Researcher: The target is an Fe-S oxidoreductase, or possibly one domain of it: MDGLMKCEGYPYAFDPKACQNCSGKCCIGESGYIWVTHEEINAIALKLSLSKEAFINNYLLKIRYRFTIKEIAYEGGYGCVFFDMEKKMCRIYDVRPQQCRTFPFWEYFKENIDEVVTECPGIIRL

The starting design is a 94-residue minibinder: NRRRENRKENFKEAVAQGYSEEQAEEILDSMFKSIKEMNAEIIAELKQRRKERGRSPGAAAAQEQVEKMSKEMKENGPSQSQLNGFLDYLKENQ

Co-folded model of the target and the binder:
């Protein structure tokens, strides 16, 4: 099975080619925090050609000592501020935070595989 | 020992940012406890959000990331990235 990603302890594999036909389902839905570290803030700001201050002010919310990416209201739920609603893809895919990079291999889904199948068209049950 | 190395690096960075050695020690001592407490508060809020909204993969993932970082901090001590985030937090809460 060409190009499948697998993770130890997960009863499914992920085909990243399915993202080409996905309308960005992992970027919209129920509200949640997407944490960014100091290093990730620097990397994303650099990629976007923004100062750190401008990036924080325009795209992040501060939750105690941590930063999360802003969300926008999207009918029926929320969308990440970096979700391109016309192209249906993440505008910062190459510099996504670690939390987004590990999707769909989140601990929650190990025992809730039906939910990840609903959220991600690339899931292949093993 | 990674914990000792991280503390030494964080101490040097705090002094480099203009804090006295006594201030740096106080910051490093308070930082671990403060981050531990704030992580617990964030986790509690996410657990409550999951209870109120039913199954919420996003909130679960956010909780899992904070739990992972808290475990790593307990094992290795706060990272320099956590120091810089904490110092930014202190400056903005003046």
């Amino acid at each position: 099975m060409d190009g499948l990603m697998k993770c130890e302890g997960y009863p499914y594999a992920f085909d990243p080619k399915a993202c080409q036909n996905c309308s960005g389902k992992c970027c919209i839905g129920e509200s949640g925090y997407i944490w960014v570290t100091h290093e990730e803030i620097n990397a994303i700001a650099l990629k976007l050609s923004l100062s750190k201050e401008a990036f924080i002010n325009n795209y992040l919310l501060k939750i105690r000592y941590r930063f999360t990416i802003k969300e926008i209201a999207y009918e029926g739920g929320y969308g990440c501020v970096f979700f391109d609603m016309e192209k249906k893809m993440c505008r910062i895919y190459d510099v996504r935070p670690q939390q987004c990079r590990t999707f769909p291999f989140w601990e929650y889904f190990k025992e809730n595989i039906d939910e990840v199948v609903t959220e991600c068209p690339g899931i292949i049950r093993l | 020992n990674r914990r000792r190395e991280n503390r030494k690096e964080n101490f040097k960075e705090a002094v480099a940012q203009g804090y006295s050695e006594e201030q740096a020690e106080e910051i490093l001592d308070s930082m671990f406890k403060s981050i531990k407490e704030m992580n617990a508060e964030i986790i509690a809020e996410l657990k409550q959000r999951r209870k109120e909204r039913g199954r919420s993969p996003g909130a679960a993932a956010a909780q899992e990331q904070v739990e992972k970082m808290s475990k790593e901090m307990k094992e290795n001590g706060p990272s320099q990235s956590q120091l810089n985030g904490f110092l930014d937090y202190l400056k903005e809460n003046q």

Where do they meet?

Modeller: Binder helix 2 lies against target Tyr33, Trp35 and the stretch from Arg64 to Arg66. Helix 3 shares part of that surface and reaches target Trp106 to Phe109, while helix 4 meets target His38, Lys52, Lys62, Arg64 and Tyr65. Every structure and binding outcome here is a computational prediction, not a measurement.

Researcher: Hypothetically, would p.Pro57Gln make binding worse or better?

Modeller: Neither, by prediction. Like the proline in helix 3, glutamine rests against target Tyr108 and Phe109. It adds a backbone hydrogen bond to target Glu30, but binder Glu45 loses its salt bridge to target Arg64, and binder Arg55 leaves target Glu115. These changes may cancel, and the starting design remains the current lead.

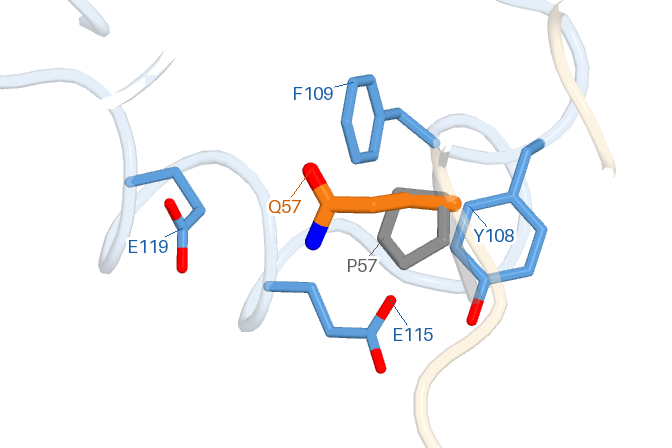
Binder p.Pro57Gln, with the old side chain gray, the new one orange, and target Tyr108, Phe109, Glu115 and Glu119 blue. Dashes in these pictures mark polar contacts in a single prediction; a bond that most other predictions lack is treated as absent in the text.

Researcher: If the binder carried p.Asn84Thr, would binding get stronger?

Modeller: No, it is expected to stay about the same. Either side chain lies against target His38 from helix 4, so the current lead keeps asparagine.

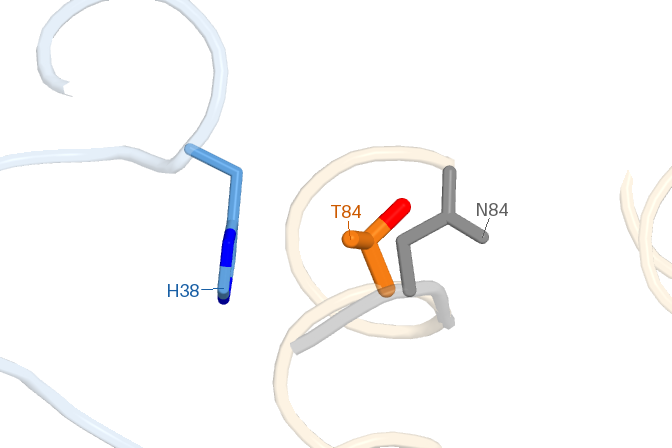
Binder p.Asn84Thr beside target His38.

Researcher: Tell me whether p.Ser81Gln/p.Tyr89Leu binds better or worse than the current lead.

Modeller: Worse, as modelled. In helix 4, Gln81 gains contact with target Thr37 and His38, while Leu89 keeps target Arg64 and Tyr65 but loses Lys62. Binder Asn84 also leaves target His38. Losing the broad aromatic ring may matter, but neither substitution is tested alone.

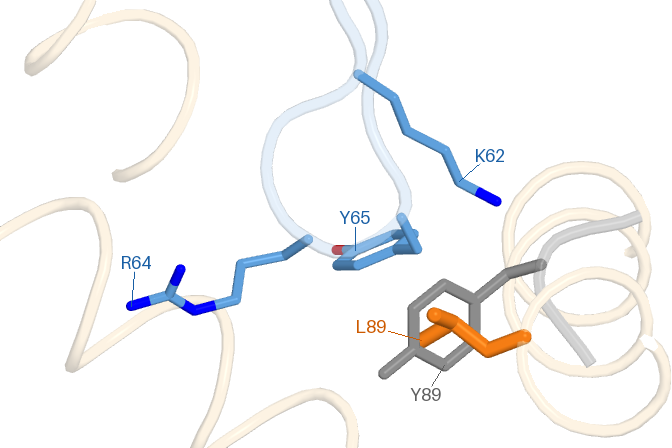
Binder p.Tyr89Leu with target Lys62, Arg64 and Tyr65.

Researcher: For p.Met38Arg/p.Ala62Glu, which way does any change in binding go?

Modeller: Sharply downward in the prediction, with no reliable placement of the binder. Met38 in helix 2 normally touches target Arg64 and Tyr65, and Ala62 in helix 3 nestles against target Tyr33 and Trp35. Arginine might be repelled by target Arg64, or glutamate might crowd the aromatic pair with a charge. Either could be responsible.

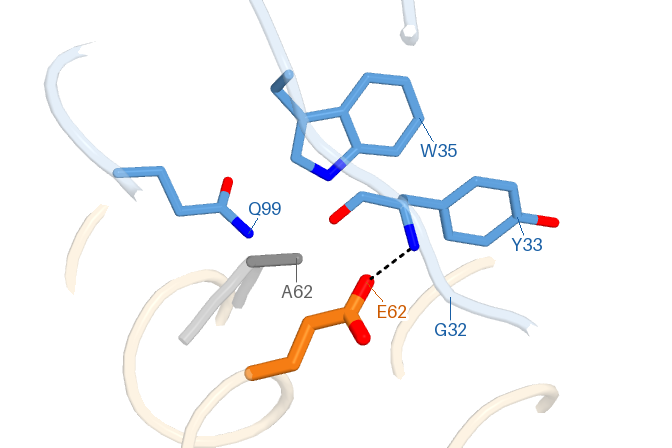
Binder p.Ala62Glu with target Gly32, Tyr33, Trp35 and Gln99.

Researcher: Would p.Arg49Pro/p.Tyr89Lys make binding worse or better?

Modeller: Far worse, by prediction, and the bound arrangement becomes uncertain. The mutant removes both the arginine that hydrogen bonds to target Tyr33 and the ring lying against target Lys62, Arg64 and Tyr65. Proline could disrupt helix 2, and lysine brings positive charge to a positive patch, but their effects cannot be separated.

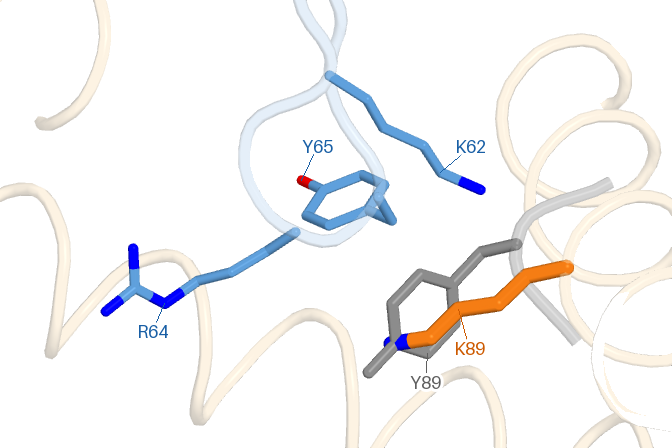
Binder p.Tyr89Lys, laid onto the earlier design's pose, with target Lys62, Arg64 and Tyr65.

Researcher: With p.Leu46Tyr, would binding get stronger?

Modeller: No, computed binding stays about level. This helix 2 position still touches target Tyr33, and tyrosine adds a hydrogen bond to its backbone. However, the binder shifts: its Met38 gains target Trp35, Ile63 and Arg66, while its Asn39 loses target Tyr65 and its Ile42 loses target Arg64.

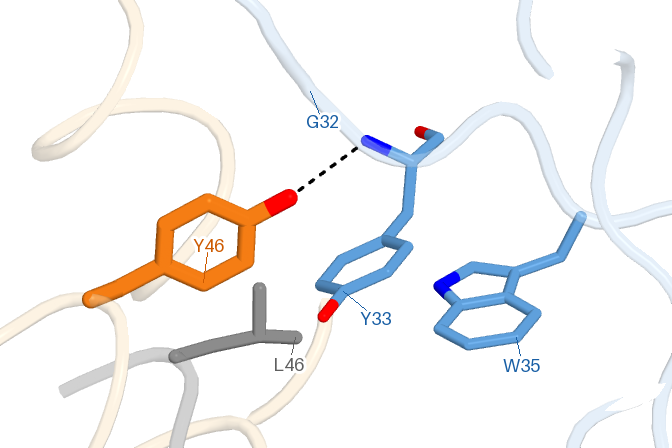
Binder p.Leu46Tyr with target Gly32, Tyr33 and Trp35.

Researcher: Does p.Glu92Lys leave binding better or worse than the current lead?

Modeller: Neither; the predictions look about equal. Both side chains only graze target Lys62 from helix 4, which may be why reversing the charge matters little in this design.

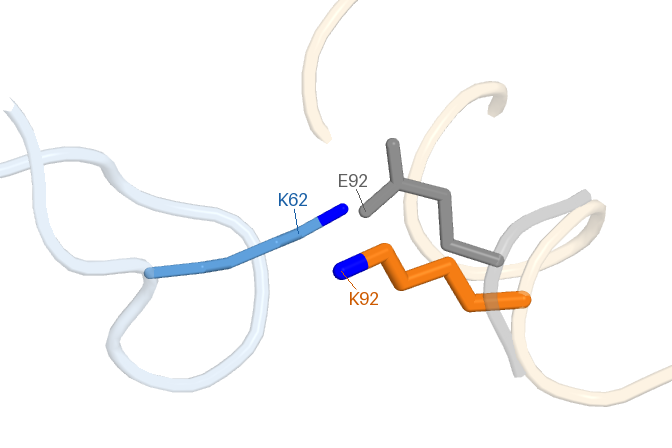
Binder p.Glu92Lys near target Lys62.

Researcher: For p.Arg49Met/p.Gly58Lys, indicate the direction of any change.

Modeller: Upward: predicted binding improves, and this mutant becomes the current lead. Gly58 in helix 3 scarcely reaches the target, whereas lysine hydrogen bonds to the backbone of target Ile28 and lies along Glu30, with a backbone hydrogen bond there too. Binder Arg53 gains a salt bridge to that glutamate, while binder Met49 gives up arginine's hold on target Tyr33. A long, positive side chain plausibly suits this loop's carbonyls and negative charge, though the gain belongs to the pair.

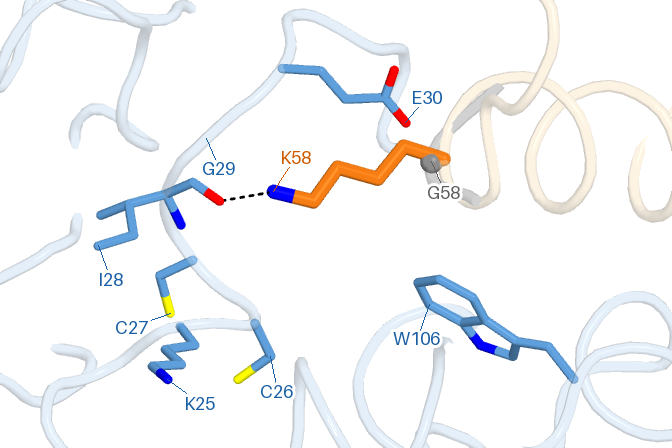
Binder p.Gly58Lys with target Lys25 through Glu30 and Trp106.

Researcher: Hypothetically, would adding p.Ala59Leu make binding worse or better?

Modeller: Better, as modelled, so it joins the current lead. Alanine in helix 3 only brushes target Glu30, but leucine reaches target Tyr33, probably covering more of its ring with nonpolar surface. Binder Lys58 also gains a hydrogen bond to the backbone of target Cys26, and binder Glu92 meets target Lys62.

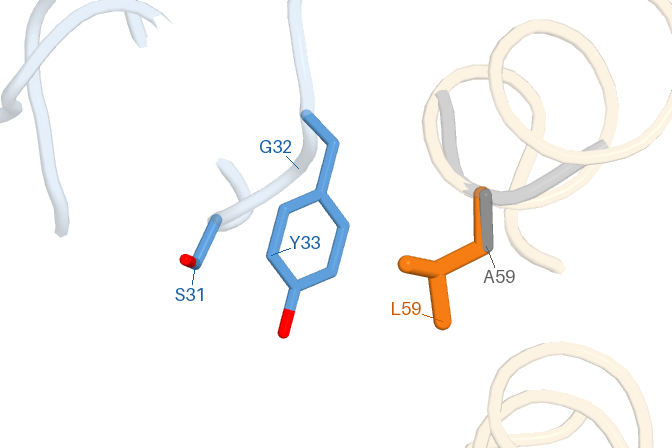
Binder p.Ala59Leu with target Ser31, Gly32 and Tyr33.

Researcher: If the binder carried p.Asn84Met, would binding get stronger?

Modeller: Yes, it is predicted to, and methionine is carried forward. It touches target His38 as asparagine does, but a longer nonpolar chain may fit the ring better. Binder Asp88 gains a salt bridge to target Lys62, although hydrogen bonds from binder Lys58 to target Cys26 and binder Ser81 to target Glu39 disappear.

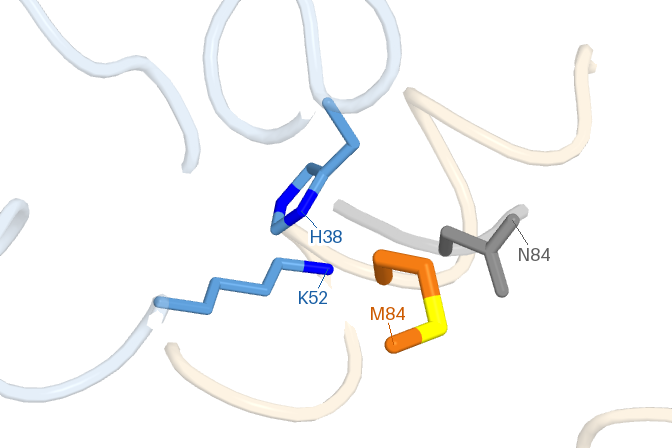
Binder p.Asn84Met with target His38 and Lys52.

Researcher: Tell me whether p.Leu46His binds better or worse than the current lead.

Modeller: Neither; expected binding is about equal. Histidine keeps target Tyr33 and adds packing and a hydrogen bond with Trp35. Binder Ala62 loses its own contacts with that tryptophan, which suggests an even exchange. Leucine stays.

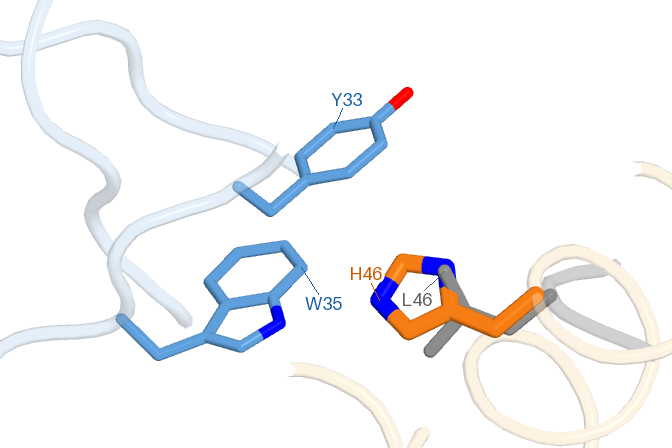
Binder p.Leu46His with target Tyr33 and Trp35.

Researcher: For p.Met49Arg, which way does binding move, if at all?

Modeller: No change is predicted, so methionine stays. In the current lead it does touch target Tyr33. Arginine restores the hydrogen bond there, while binder Asp88 and Glu92 lose their salt bridges to target Lys62. This neutral reversal suggests that binder Lys58 supplies the earlier pair's gain.

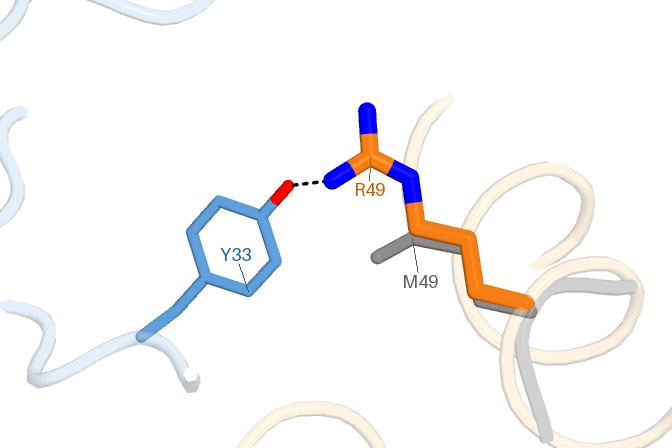
Binder p.Met49Arg beside target Tyr33.

Researcher: Would p.Gly85Asn make binding worse or better?

Modeller: Neither, as computed. Glycine in helix 4 hardly meets the target, whereas asparagine reaches target Tyr65 and Phe67, and binder Ser81 regains its hydrogen bond to target Glu39. The contacts do not explain the lack of benefit.

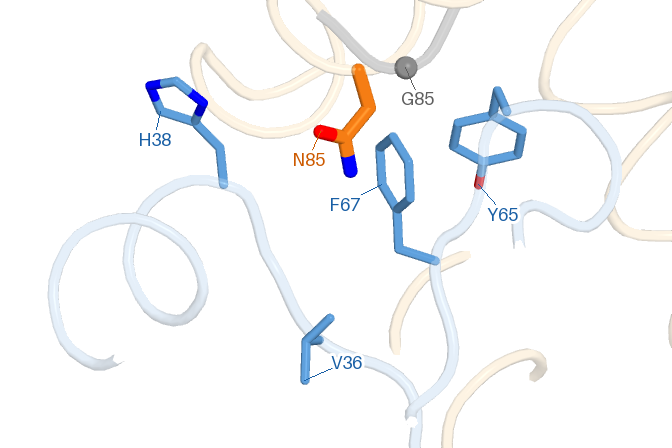
Binder p.Gly85Asn with target Val36, His38, Tyr65 and Phe67.

Researcher: Would binding get stronger with p.Ser81Asn?

Modeller: No, modelled binding holds about steady. Asparagine preserves serine's hydrogen bond to the backbone of target His38 and adds contact with Thr37, perhaps offset by binder Asp88 losing its salt bridge to target Lys62.

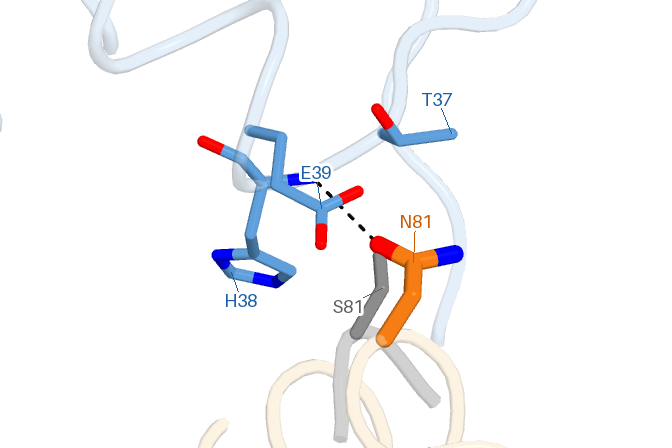
Binder p.Ser81Asn with target Thr37, His38 and Glu39.

Researcher: Is p.Ala61Trp/p.Ala62Met better or worse than the current lead?

Modeller: Far worse in the prediction, which finds no dependable bound arrangement. Binder Ala61 sits against target Trp106, and binder Ala62 against target Tyr33 and Trp35, with a backbone hydrogen bond to the latter. Bulky replacements probably prevent helix 3 from approaching so closely, though neither can be blamed alone.

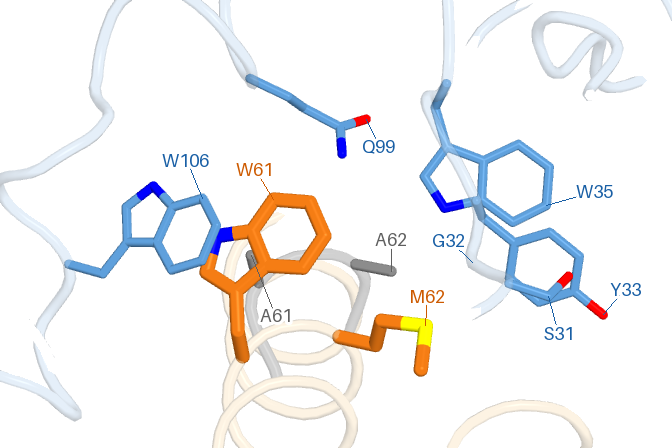
Binder p.Ala61Trp/p.Ala62Met with target Tyr33, Trp35, Gln99 and Trp106.

Researcher: For p.Met84Leu, indicate the direction of any change.

Modeller: None is predicted, and methionine stays. Leucine also rests against target His38, consistent with this position favoring a sizeable nonpolar side chain without needing sulfur.

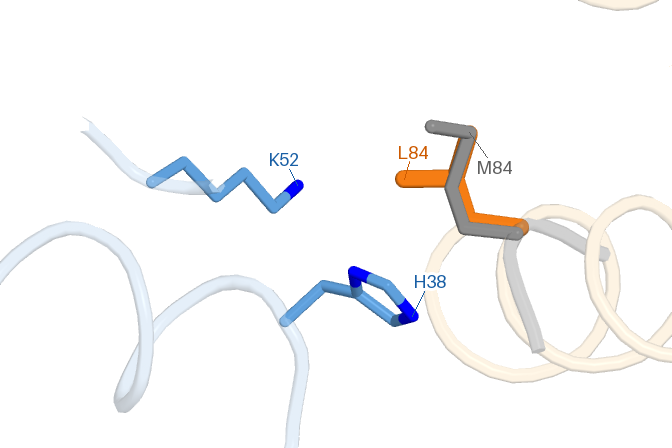
Binder p.Met84Leu with target His38 and Lys52.

Researcher: Hypothetically, would p.Asp88Gln make binding worse or better?

Modeller: Worse, by prediction. Aspartate in helix 4 forms a salt bridge with target Lys62, whereas neutral glutamine finds no lasting target contact. The negative charge probably helps here, although other mutants lose that bridge without an evident penalty.

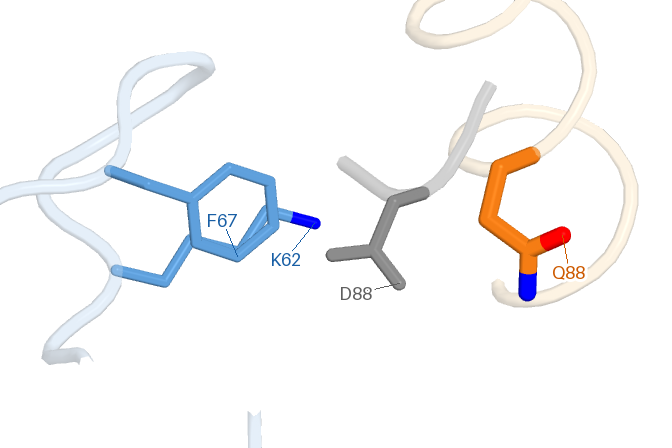
Binder p.Asp88Gln with target Lys62 and Phe67.

Researcher: If the binder carried p.Met69Tyr, would binding get stronger?

Modeller: No, it is expected to stay much the same. Methionine in helix 3 now only skims target Thr37 and Arg66. The larger ring settles against both, but binder Ala62 loses packing with target Trp35, possibly cancelling the benefit.

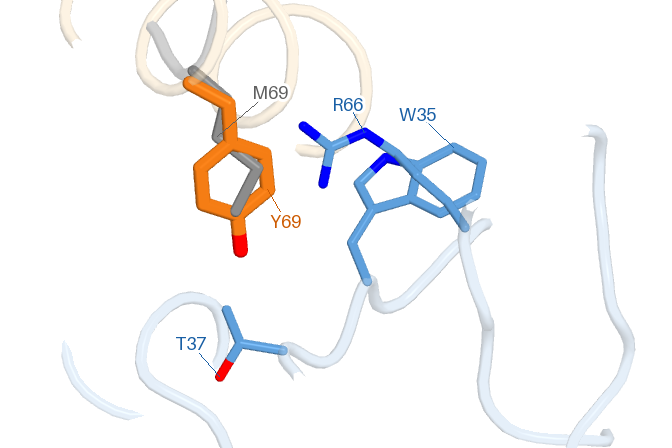
Binder p.Met69Tyr with target Trp35, Thr37 and Arg66.

Researcher: Tell me whether p.Met38Asp/p.Ser81Asp binds better or worse than the current lead.

Modeller: Neither; computed binding is about equal, so the pair is not kept. Binder Asp38 forms salt bridges with target Arg64 and Arg66, and binder Asp81 adds contact with target Thr37 and a further hydrogen bond to His38. Meanwhile, binder Asn39 loses target Tyr65, and binder Ile42 loses target Arg66. Those losses, plus the cost of stripping water from charged groups, may balance the gains.

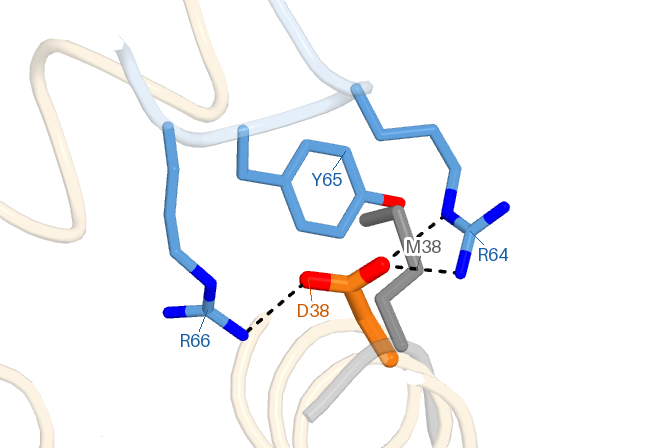
Binder p.Met38Asp with target Arg64, Tyr65 and Arg66.

Researcher: Which design ranks best overall?

Modeller: The one carrying p.Arg49Met/p.Gly58Lys/p.Ala59Leu/p.Asn84Met, which has a confidently modelled interface and is predicted to bind far better than the start: NRRRENRKENFKEAVAQGYSEEQAEEILDSMFKSIKEMNAEIIAELKQMRKERGRSPKLAAAQEQVEKMSKEMKENGPSQSQLMGFLDYLKENQ

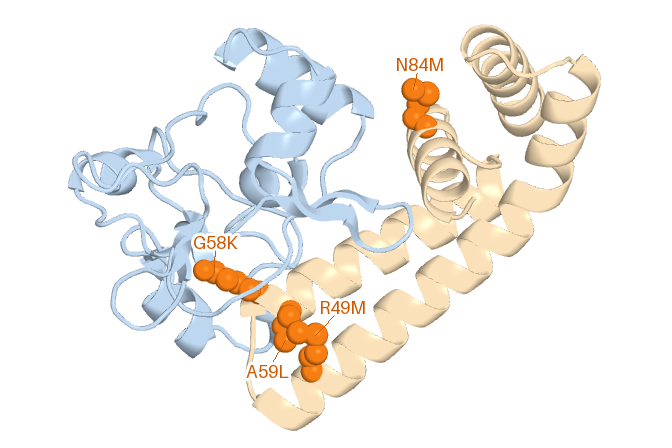
The whole final complex, with the target pale blue, the binder pale orange, and side chains that differ from the start as orange spheres.

Researcher: What does this target want from a binder?

Modeller: The predictions favor a helix fitted closely against target Tyr33, Trp35 and Trp106. On the binder, that means lysine at 58 to reach the target loop around Ile28 and Glu30, leucine at 59 to cover target Tyr33, and probably small residues at 61 and 62. On helix 4, they favor methionine or leucine at 84 against target His38, aspartate at 88 facing target Lys62, and probably tyrosine at 89.

In the best model, helix 2 supplies nonpolar packing through Ile35, Met38, Ile42 and Leu46, while its Glu41 and Glu45 pair with target Arg64. Binder positions 46, 49, 57, 69, 81 and 85 tolerate some variation, but extra contacts there bring no predicted gain, often coinciding with losses elsewhere.

The predictions argue against neutralizing binder Asp88. They also caution against bulk at 61 and 62, proline within helix 2, and positive charge at 38 or 89 facing the target's basic patch, though each of those warnings rests on paired substitutions.